Researcher: The target is a gammaproteobacterial holo-[acyl-carrier-protein] synthase: MIAGIGTDIASIARFKKILERRSDTFARRILTDSELSIFQSHPQQAAWLAKRFAAKEAASKALGTGIGKVSFQHLETFSDELGAPHMRFLGYALELQTERGIKAIHLSLSDEIEHALAFVVLEC

The starting nanobody is: EVQLVESGGGLVQAGGSLRLSCAASGFTSNILEIDWYRQAPGKQRVVVASIDRDGSTEYSNSVKGRFTISRDNAKNTVYLQMNSLKPEDTAVYYCAALDVGRTSLDIGDYWGQGTQVTVSS

Predicted complex (target, then binder):
């Protein structure tokens, strides 16, 4: 049964400009420590970050909360051995997952030259 | 329109103090963070202090223990209290904000015009 669905779209060029103007504070606010270590050595940082930002925004919409009490740090992405993206909930997002009986978090990412896209489906 | 206006800069002797203010207006969504950057003559712009929406703060090693960032949500204003100032703190200080919109297309990166701080020996 579907407990929630969310989608988000991000501008890769906008993320590239932000990364050029700032120290790593932006990435550190969005990414967990595990994600940040991958980001720091990634060959396409702007696209990678835009996809993860979109993924976390989509997850917050699927929860119906938006980003706030559910923070970017609560919505951790990771990759499996085949490179497929996944998400786990931490902190307050994990509390909501438990309260609502959410059994699976499904994540799909896509991008083109200018945009990154994320879909999240929550299964209970 | 989002605006960031810095004030409080000036000339001060080494060992002195200044308090910078950053007045923010026109934000339509949640501010992810507000930062103070500085740019010394001939140098790159660097972050010195940050505060997020939960009040969590970070400082560069060069200012830790001397500078304090704080936020007054009622006035939508961020402060930088600068104590024990040194000549190497001489720079243009910029207030910057990241505003998270309802979608990732709305994320905004805003900067003030800067305020000069000069610390004399």
């Amino acid at each position: 049964m579907i407990a929630g669905i969310g989608t988000d779209i991000a501008s890769i060029a906008r993320f590239k400009k932000i990364l050029e103007r700032r120290s790593d504070t932006f990435a550190r606010r969005i990414l967990t420590d595990s994600e940040l270590s991958i980001f720091q050595s990634h060959p396409q940082q702007a696209a990678w970050l835009a996809k993860r930002f979109a993924a976390k925004e989509a997850a917050s919409k699927a929860l119906g909360t938006g980003i706030g009490k559910v923070s970017f740090q609560h919505l951790e992405t990771f990759s499996d051995e085949l490179g497929a993206p996944h998400m786990r909930f931490l902190g307050y997002a994990l509390e909501l997952q438990t309260e609502r009986g959410i059994k699976a978090i499904h994540l799909s990412l896509s991008d083109e030259i200018e945009h990154a896209l994320a879909f999240v489906v929550l299964e209970c | 329109e989002v605006q960031l206006v810095e004030s409080g800069g000036g000339l001060v002797q080494a060992g002195g103090s200044l308090r910078l203010s950053c007045a923010a207006s026109g934000f339509t969504s949640n501010i992810l963070e507000i930062d103070w950057y500085r740019q010394a003559p001939g140098k790159q712009r660097v972050v010195v202090a940050s505060i997020d929406r939960d009040g969590s703060t970070e400082y560069s090693n060069s200012v830790k223990g001397r500078f304090t960032i704080s936020r007054d949500n009622a006035k939508n204003t961020v402060y930088l209290q600068m104590n024990s100032l040194k000549p190497e703190d001489t720079a243009v200080y910029y207030c910057a904000a990241l505003d998270v919109g309802r979608t990732s297309l709305d994320i905004g990166d805003y900067w003030g015009q800067g305020t000069q701080v000069t610390v004399s020996s």

How does it sit, numbering each chain sequentially?

Modeller: The structures are computed, so every binding effect is a prediction rather than a measurement. In CDR3, Leu98 and Ile107 cover target Ile18 and Phe26, while Leu105 pairs backbones with target Ile9. Binder Glu33, Asp35 and Asp109 form salt bridges with target Arg22, and binder Glu33 and Asp52 with target Arg29.

Researcher: The first round is Leu98Phe + Leu105Glu. Leu98 touches target Ile18, Arg22 and Phe26; Leu105 lies along target Ile9, Ala10 and Ser11. Is binding impaired?

Modeller: Yes, severely, the prediction says. No reliable pose emerges, so I can only infer crowding by the ring or a cost to replacing leucine with a charge.

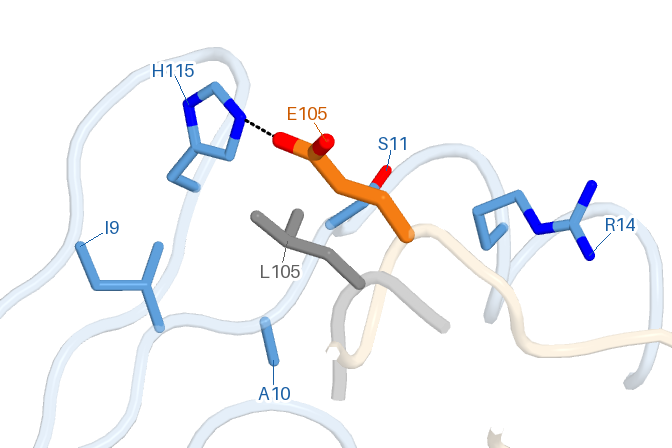
Leu105Glu near target Ile9, Ser11 and Arg14, with the old side chain gray, the new one orange and target residues blue. Here and below, any dashes link polar atoms that lie close in one sampled model; the text counts only contacts that most of the models share.

Researcher: Asp109 rests on target Ile18 while bridging to Arg22. After Leu98Phe + Asp109Leu, how well does the nanobody bind?

Modeller: Probably less well than before. Its placement is uncertain, but leucine cannot form that salt bridge, which may contribute.

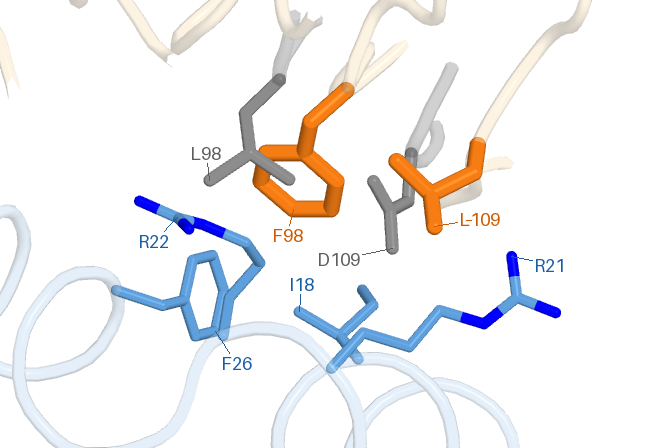
Leu98Phe + Asp109Leu beside target Ile18, Arg21, Arg22 and Phe26.

Researcher: Asp106Tyr + Asp109Lys changes a residue grazing target Arg14 and that same partner of target Arg22. Which binds more tightly, variant or parent sequence?

Modeller: The parent sequence, by a wide predicted margin. The variant has no dependable pose; lysine plausibly repels the target's arginines.

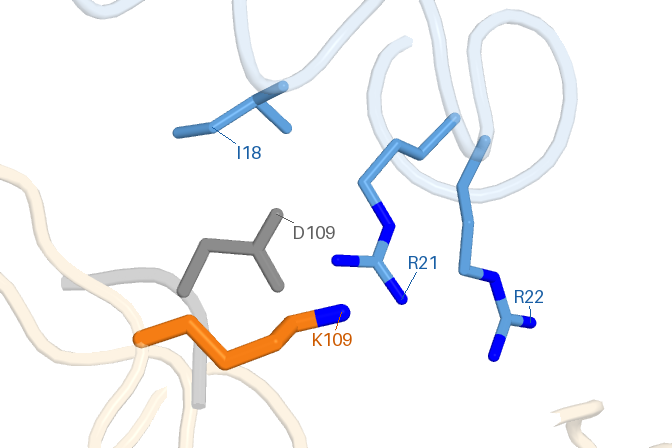
Asp109Lys beside target Ile18, Arg21 and Arg22.

Researcher: Glu33 hydrogen-bonds to target Thr25 and, like Asp109, bridges to target Arg22. Any benefit from Glu33Asp + Asp109Glu?

Modeller: None; it's a predicted liability. The salt bridges survive and Glu109 adds one to target Arg21, but the pair's contacts with target Thr25 and Ile18 disappear. Side-chain length seems to matter alongside charge.

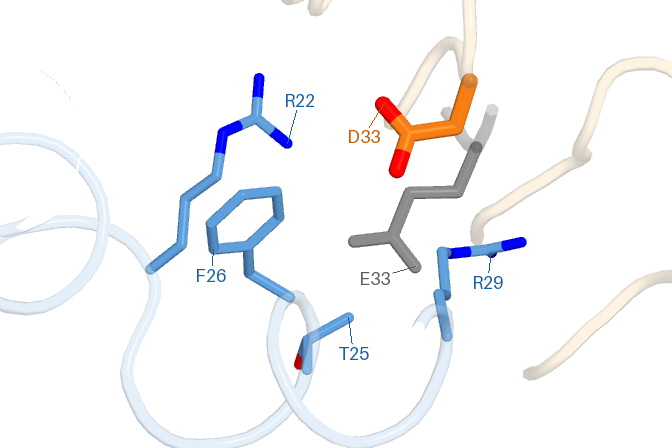
Glu33Asp among target Arg22, Thr25, Phe26 and Arg29.

Researcher: Glu33Met + Ser56Asn replaces the acid bridging target Arg22 and Arg29, and a serine brushing the latter. Say whether it raises binding.

Modeller: It does in the model, and this becomes the parent sequence. Met33 lies against target Thr25, Phe26 and Arg29, while Asn56 stays marginal. Nonpolar packing may outweigh the lost salt bridges, though neither mutation appears alone.

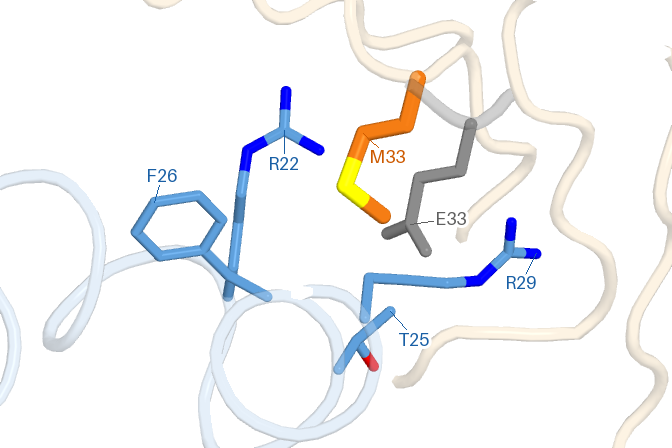
Glu33Met among target Arg22, Thr25, Phe26 and Arg29.

Researcher: Ile34 has no lasting target contact, and Asp106 only skims target Arg14. Does Ile34Met + Asp106Phe undermine what the parent sequence does well?

Modeller: No, it's predicted to build on it, and both carry forward. Met34 still lacks steady contact and Phe106 remains peripheral, so the contacts don't explain the gain.

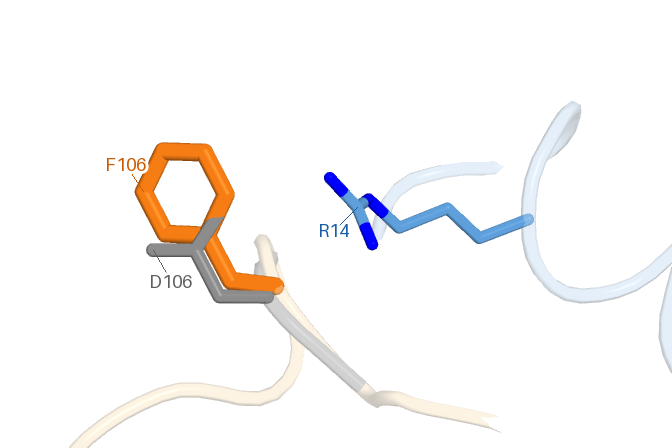
Asp106Phe beside target Arg14.

Researcher: Asp54 touches target Gly68 and hydrogen-bonds to target Lys69's backbone; Asn30 has no steady partner. Is binding impaired by Asn30Gly + Asp54Gly?

Modeller: Not at all; predicted binding is enhanced, and both are kept. Gly54 merely brushes target Gly68, and Gly30 adds no contact. Glycine might ease loop strain, but that is conjecture.

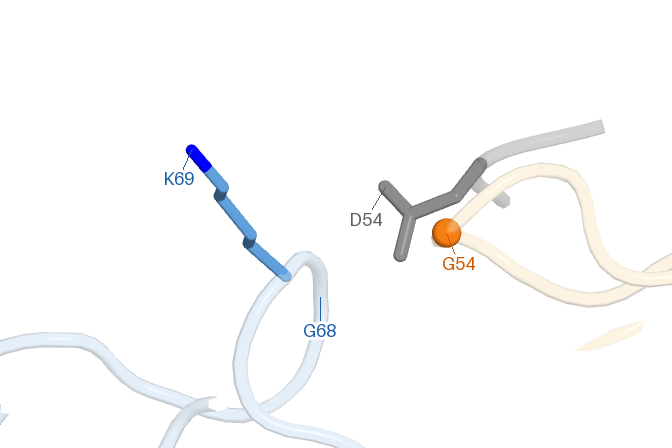
Asp54Gly beside target Gly68 and Lys69.

Researcher: Asn56's backbone and Glu58's carboxylate now engage target Arg29, while Phe106 grazes target Arg14. After Asn56Thr + Glu58Tyr + Phe106Asp, how well does it bind?

Modeller: Probably about as well as before, so the parent sequence stays. Thr56 keeps the backbone bond, Tyr58 touches the arginine without a salt bridge, and Asp106 remains marginal. These positions may be tolerant, or the effects may cancel.

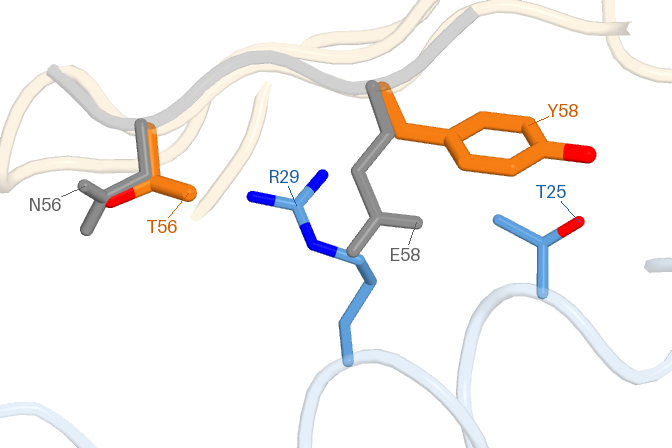
Glu58Tyr + Asn56Thr near target Thr25 and Arg29.

Researcher: Met33 leans on target Arg29, and Leu98 on target Ile18, Arg22 and Phe26. Which binds more tightly, Met33Lys + Leu98Tyr or the parent sequence?

Modeller: The parent sequence is expected to, by far. No trustworthy pose emerges. Lysine beside arginines and extra bulk against the target's helices are both suspects.

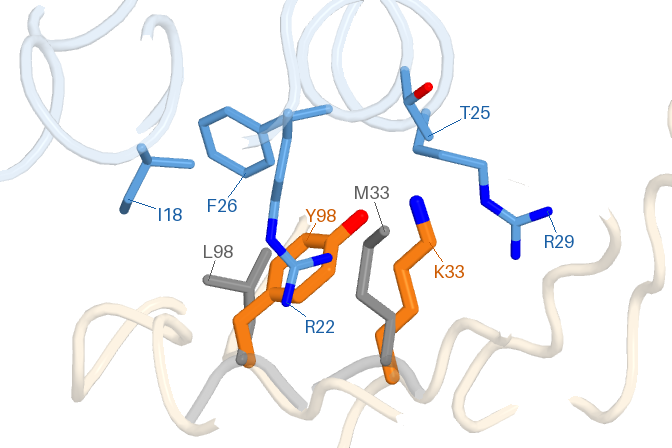
Leu98Tyr + Met33Lys, laid onto the earlier design's pose, near target Ile18, Arg22, Phe26 and Arg29.

Researcher: Leu98Tyr + Arg102Tyr replaces that leucine again, plus a residue whose backbone bonds to target Lys61. Any benefit?

Modeller: None; modelled binding weakens. Tyr98 keeps its neighbours and hydrogen-bonds to target Arg22, while Tyr102 keeps its bond and adds packing against target Lys61. Those contacts don't explain the loss; perhaps a ring fits position 98 poorly.

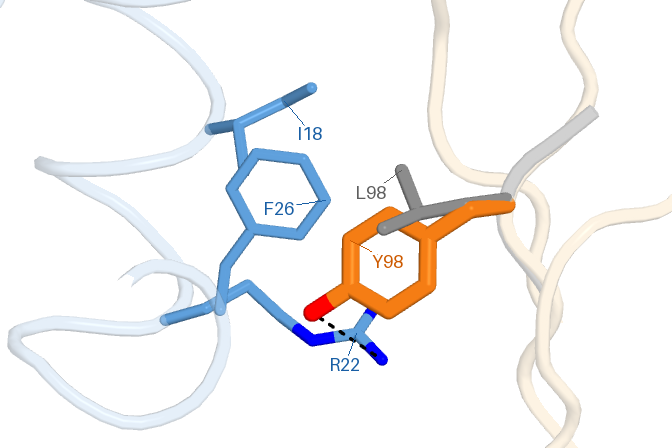
Leu98Tyr against target Ile18, Arg22 and Phe26.

Researcher: Arg102Glu + Phe106Glu puts acids at the positions bonding to target Lys61 and skimming target Arg14. Say whether it raises binding.

Modeller: It doesn't; predicted binding is flat, and neither is kept. Both contacts persist, probably because a backbone bond and a glancing touch ask little of side chains.

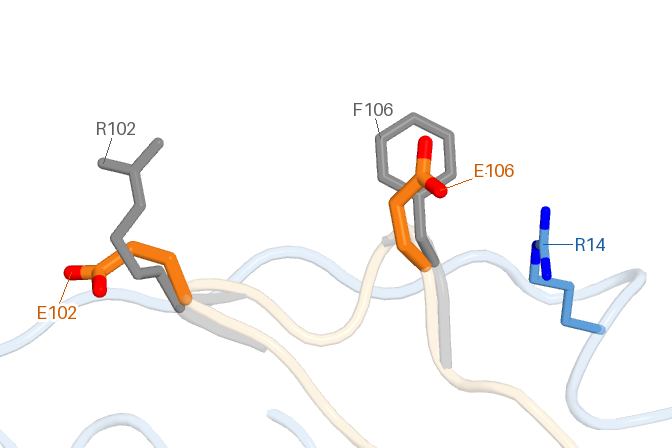
Arg102Glu + Phe106Glu with target Arg14.

Researcher: Thr28 has no steady contact, Ile51 grazes target Arg29, and Val100 scarcely reaches target Phe53 and Glu57. Does Thr28Ile + Ile51Ser + Val100Leu undermine the parent sequence?

Modeller: No, computed binding improves, and all three carry forward. Leu100 now packs against both neighbours, Ser51's backbone bonds to target Arg29, and Ile28 adds no contact. That arginine also trades binder Asp52 for Asp35 as a salt-bridge partner. Leucine's longer reach may help, but its share can't be separated.

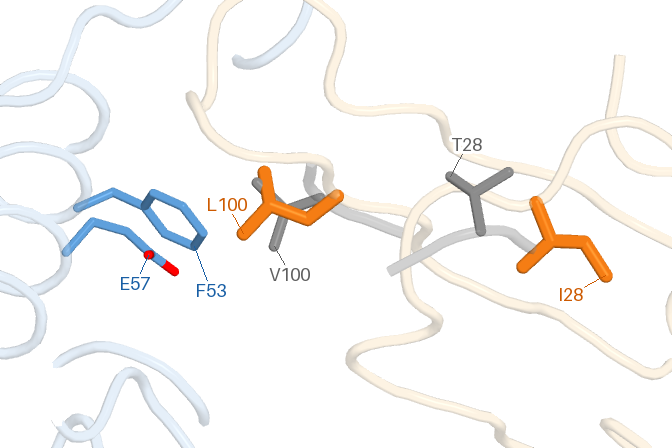
Val100Leu + Thr28Ile with target Phe53 and Glu57.

Researcher: Leu105's backbone bonds to target Ile9 and Arg14, and Asp109 still pairs with target Arg22. Is binding impaired by Leu105Tyr + Asp109Ile?

Modeller: Yes, heavily, in the model. Tyr105 gains a hydrogen bond to target His115 but loses those backbone bonds, and Ile109 touches the arginine without a salt bridge. Either loss could be responsible.

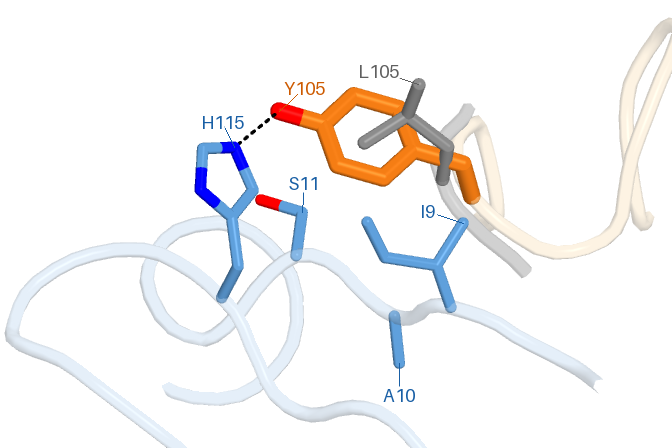
Leu105Tyr near target Ile9, Ala10, Ser11 and His115.

Researcher: Met33 now contacts target Arg29 and Phe72, while Asp52 hardly touches that arginine. After Met33Ile + Asp52Pro, how well does it bind?

Modeller: Probably far less well. Pro52 engages target Arg28 and Arg29, but Ile33 misses target Phe72, and binder Asp35 loses its bridge to target Arg29. A branched side chain or rigid proline may distort this patch.

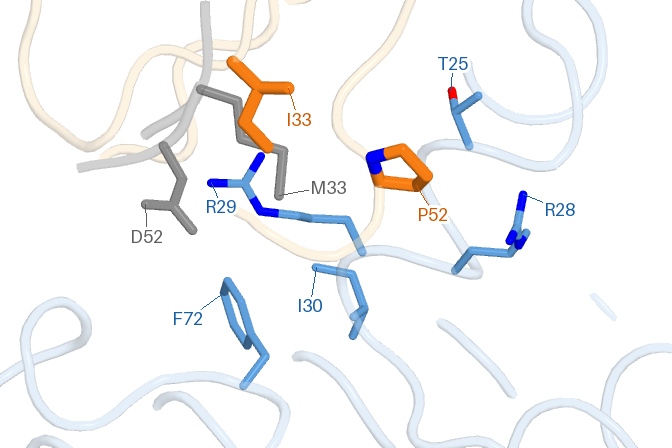
Met33Ile + Asp52Pro near target Arg28, Arg29 and Phe72.

Researcher: Asp52 skims target Arg29, Phe106 now rests on target Arg14, and Asp109 holds target Arg22. Which binds more tightly, Asp52Glu + Phe106Met + Asp109Leu or the parent sequence?

Modeller: The parent sequence, with a large predicted lead. Glu52 gains a salt bridge to target Arg29, but Met106 and Leu109 scarcely reach their partners. The new bridge apparently cannot compensate.

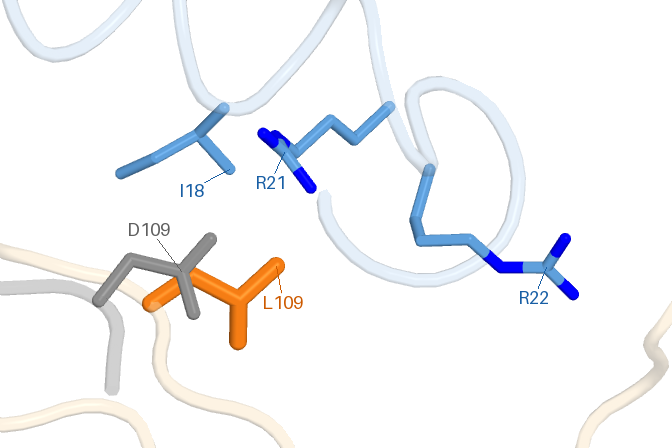
Asp109Leu beside target Ile18, Arg21 and Arg22.

Researcher: Ser50 hydrogen-bonds to target Arg29, and Arg102's backbone to target Lys61. Any benefit from Ser50Val + Arg102Lys?

Modeller: No benefit and no harm are predicted, so the parent sequence stands. Lys102 keeps the backbone bond, and Val50's packing against the arginine may offset its lost hydrogen bond.

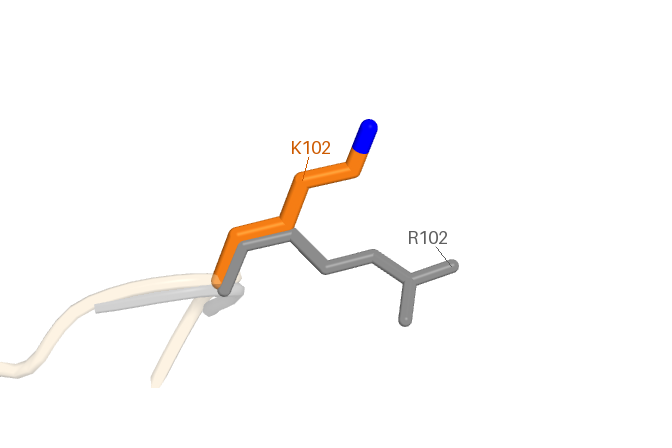
Arg102Lys, with no target residue close enough to draw.

Researcher: Asp52Asn + Asp109Thr neutralizes the acids grazing target Arg29 and bridging to target Arg22. Say whether it raises binding.

Modeller: It doesn't; it sharply lowers predicted binding. Neither new residue keeps steady contact, the pose shifts, and binder Ser50 and Ser51 lose their bonds to target Arg29. The acids may help orient the nanobody.

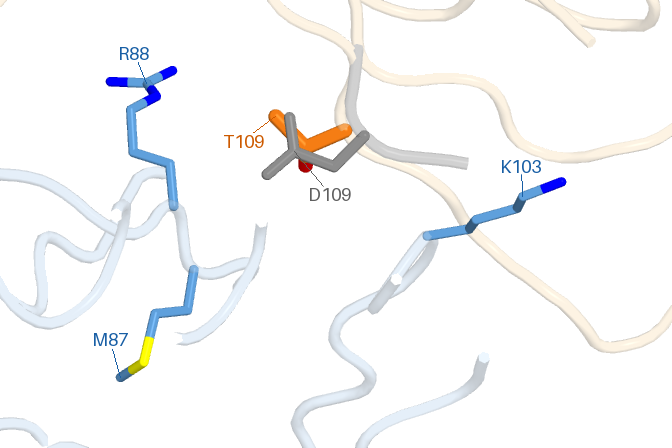
Asp109Thr, with the old binder laid onto the new pose, near target Met87, Arg88 and Lys103.

Researcher: Asp52Gly + Asp109Met replaces the same neighbours of target Arg29 and Arg22. Does it undermine what the parent sequence does well?

Modeller: Yes, the predicted loss is large. Gly52 has no steady contact. Met109 lies against target Ile18 and Phe26, but target Arg22 loses its bridges to binder positions 109 and 35. Nonpolar packing seems a poor substitute here.

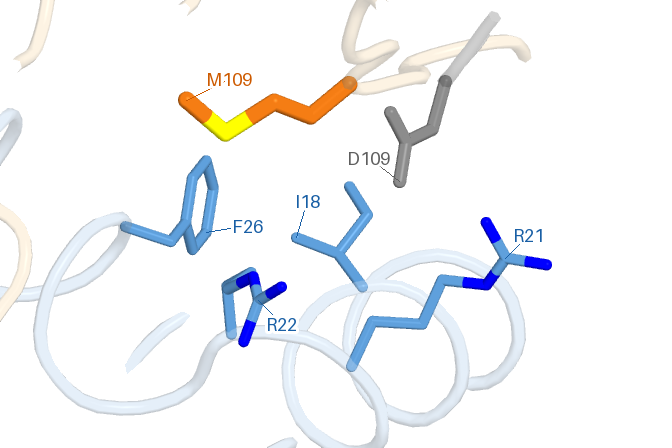
Asp109Met among target Ile18, Arg21, Arg22 and Phe26.

Researcher: Which design is best overall?

Modeller: The one carrying Thr28Ile + Asn30Gly + Glu33Met + Ile34Met + Ile51Ser + Asp54Gly + Ser56Asn + Val100Leu + Asp106Phe. Its interface is confidently modelled, and it is predicted to bind far better than the start: EVQLVESGGGLVQAGGSLRLSCAASGFISGILMMDWYRQAPGKQRVVVASSDRGGNTEYSNSVKGRFTISRDNAKNTVYLQMNSLKPEDTAVYYCAALDLGRTSLFIGDYWGQGTQVTVSS

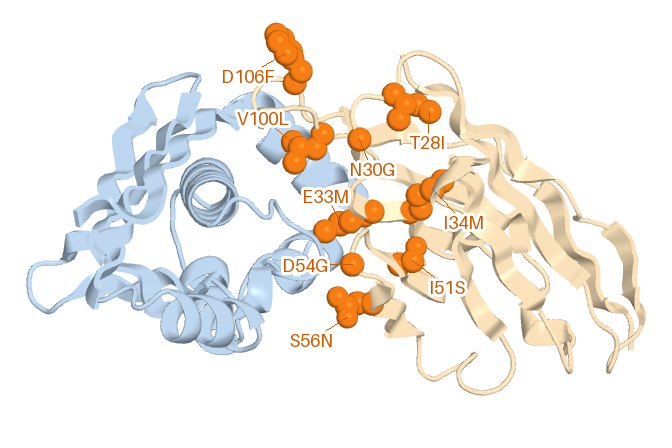
The whole final complex, target pale blue and binder pale orange, with side chains that differ from the start as orange spheres.

Researcher: What does this target want from a binder?

Modeller: The predictions favor aliphatic side chains at binder positions 32, 98, 100 and 107, covering target Phe15, Ile18, Phe26, Phe53 and Phe72, with binder Ser104 and Leu105 pairing backbones with target Ile9. They also favor precisely placed acids: binder Asp109 against target Arg22, and binder Asp35 between target Arg22 and Arg29. Flexible methionine appears to suit binder position 33, while 102 and 106 accept several side chains.

They disfavor aromatic rings at binder position 98, lysine facing the target's arginines, and replacing binder Leu105 or Asp109, even with glutamate. Every round replacing binder Asp52 also loses, though always alongside a change at 33 or 109. Because mutations come in groups, each single-position preference remains an inference.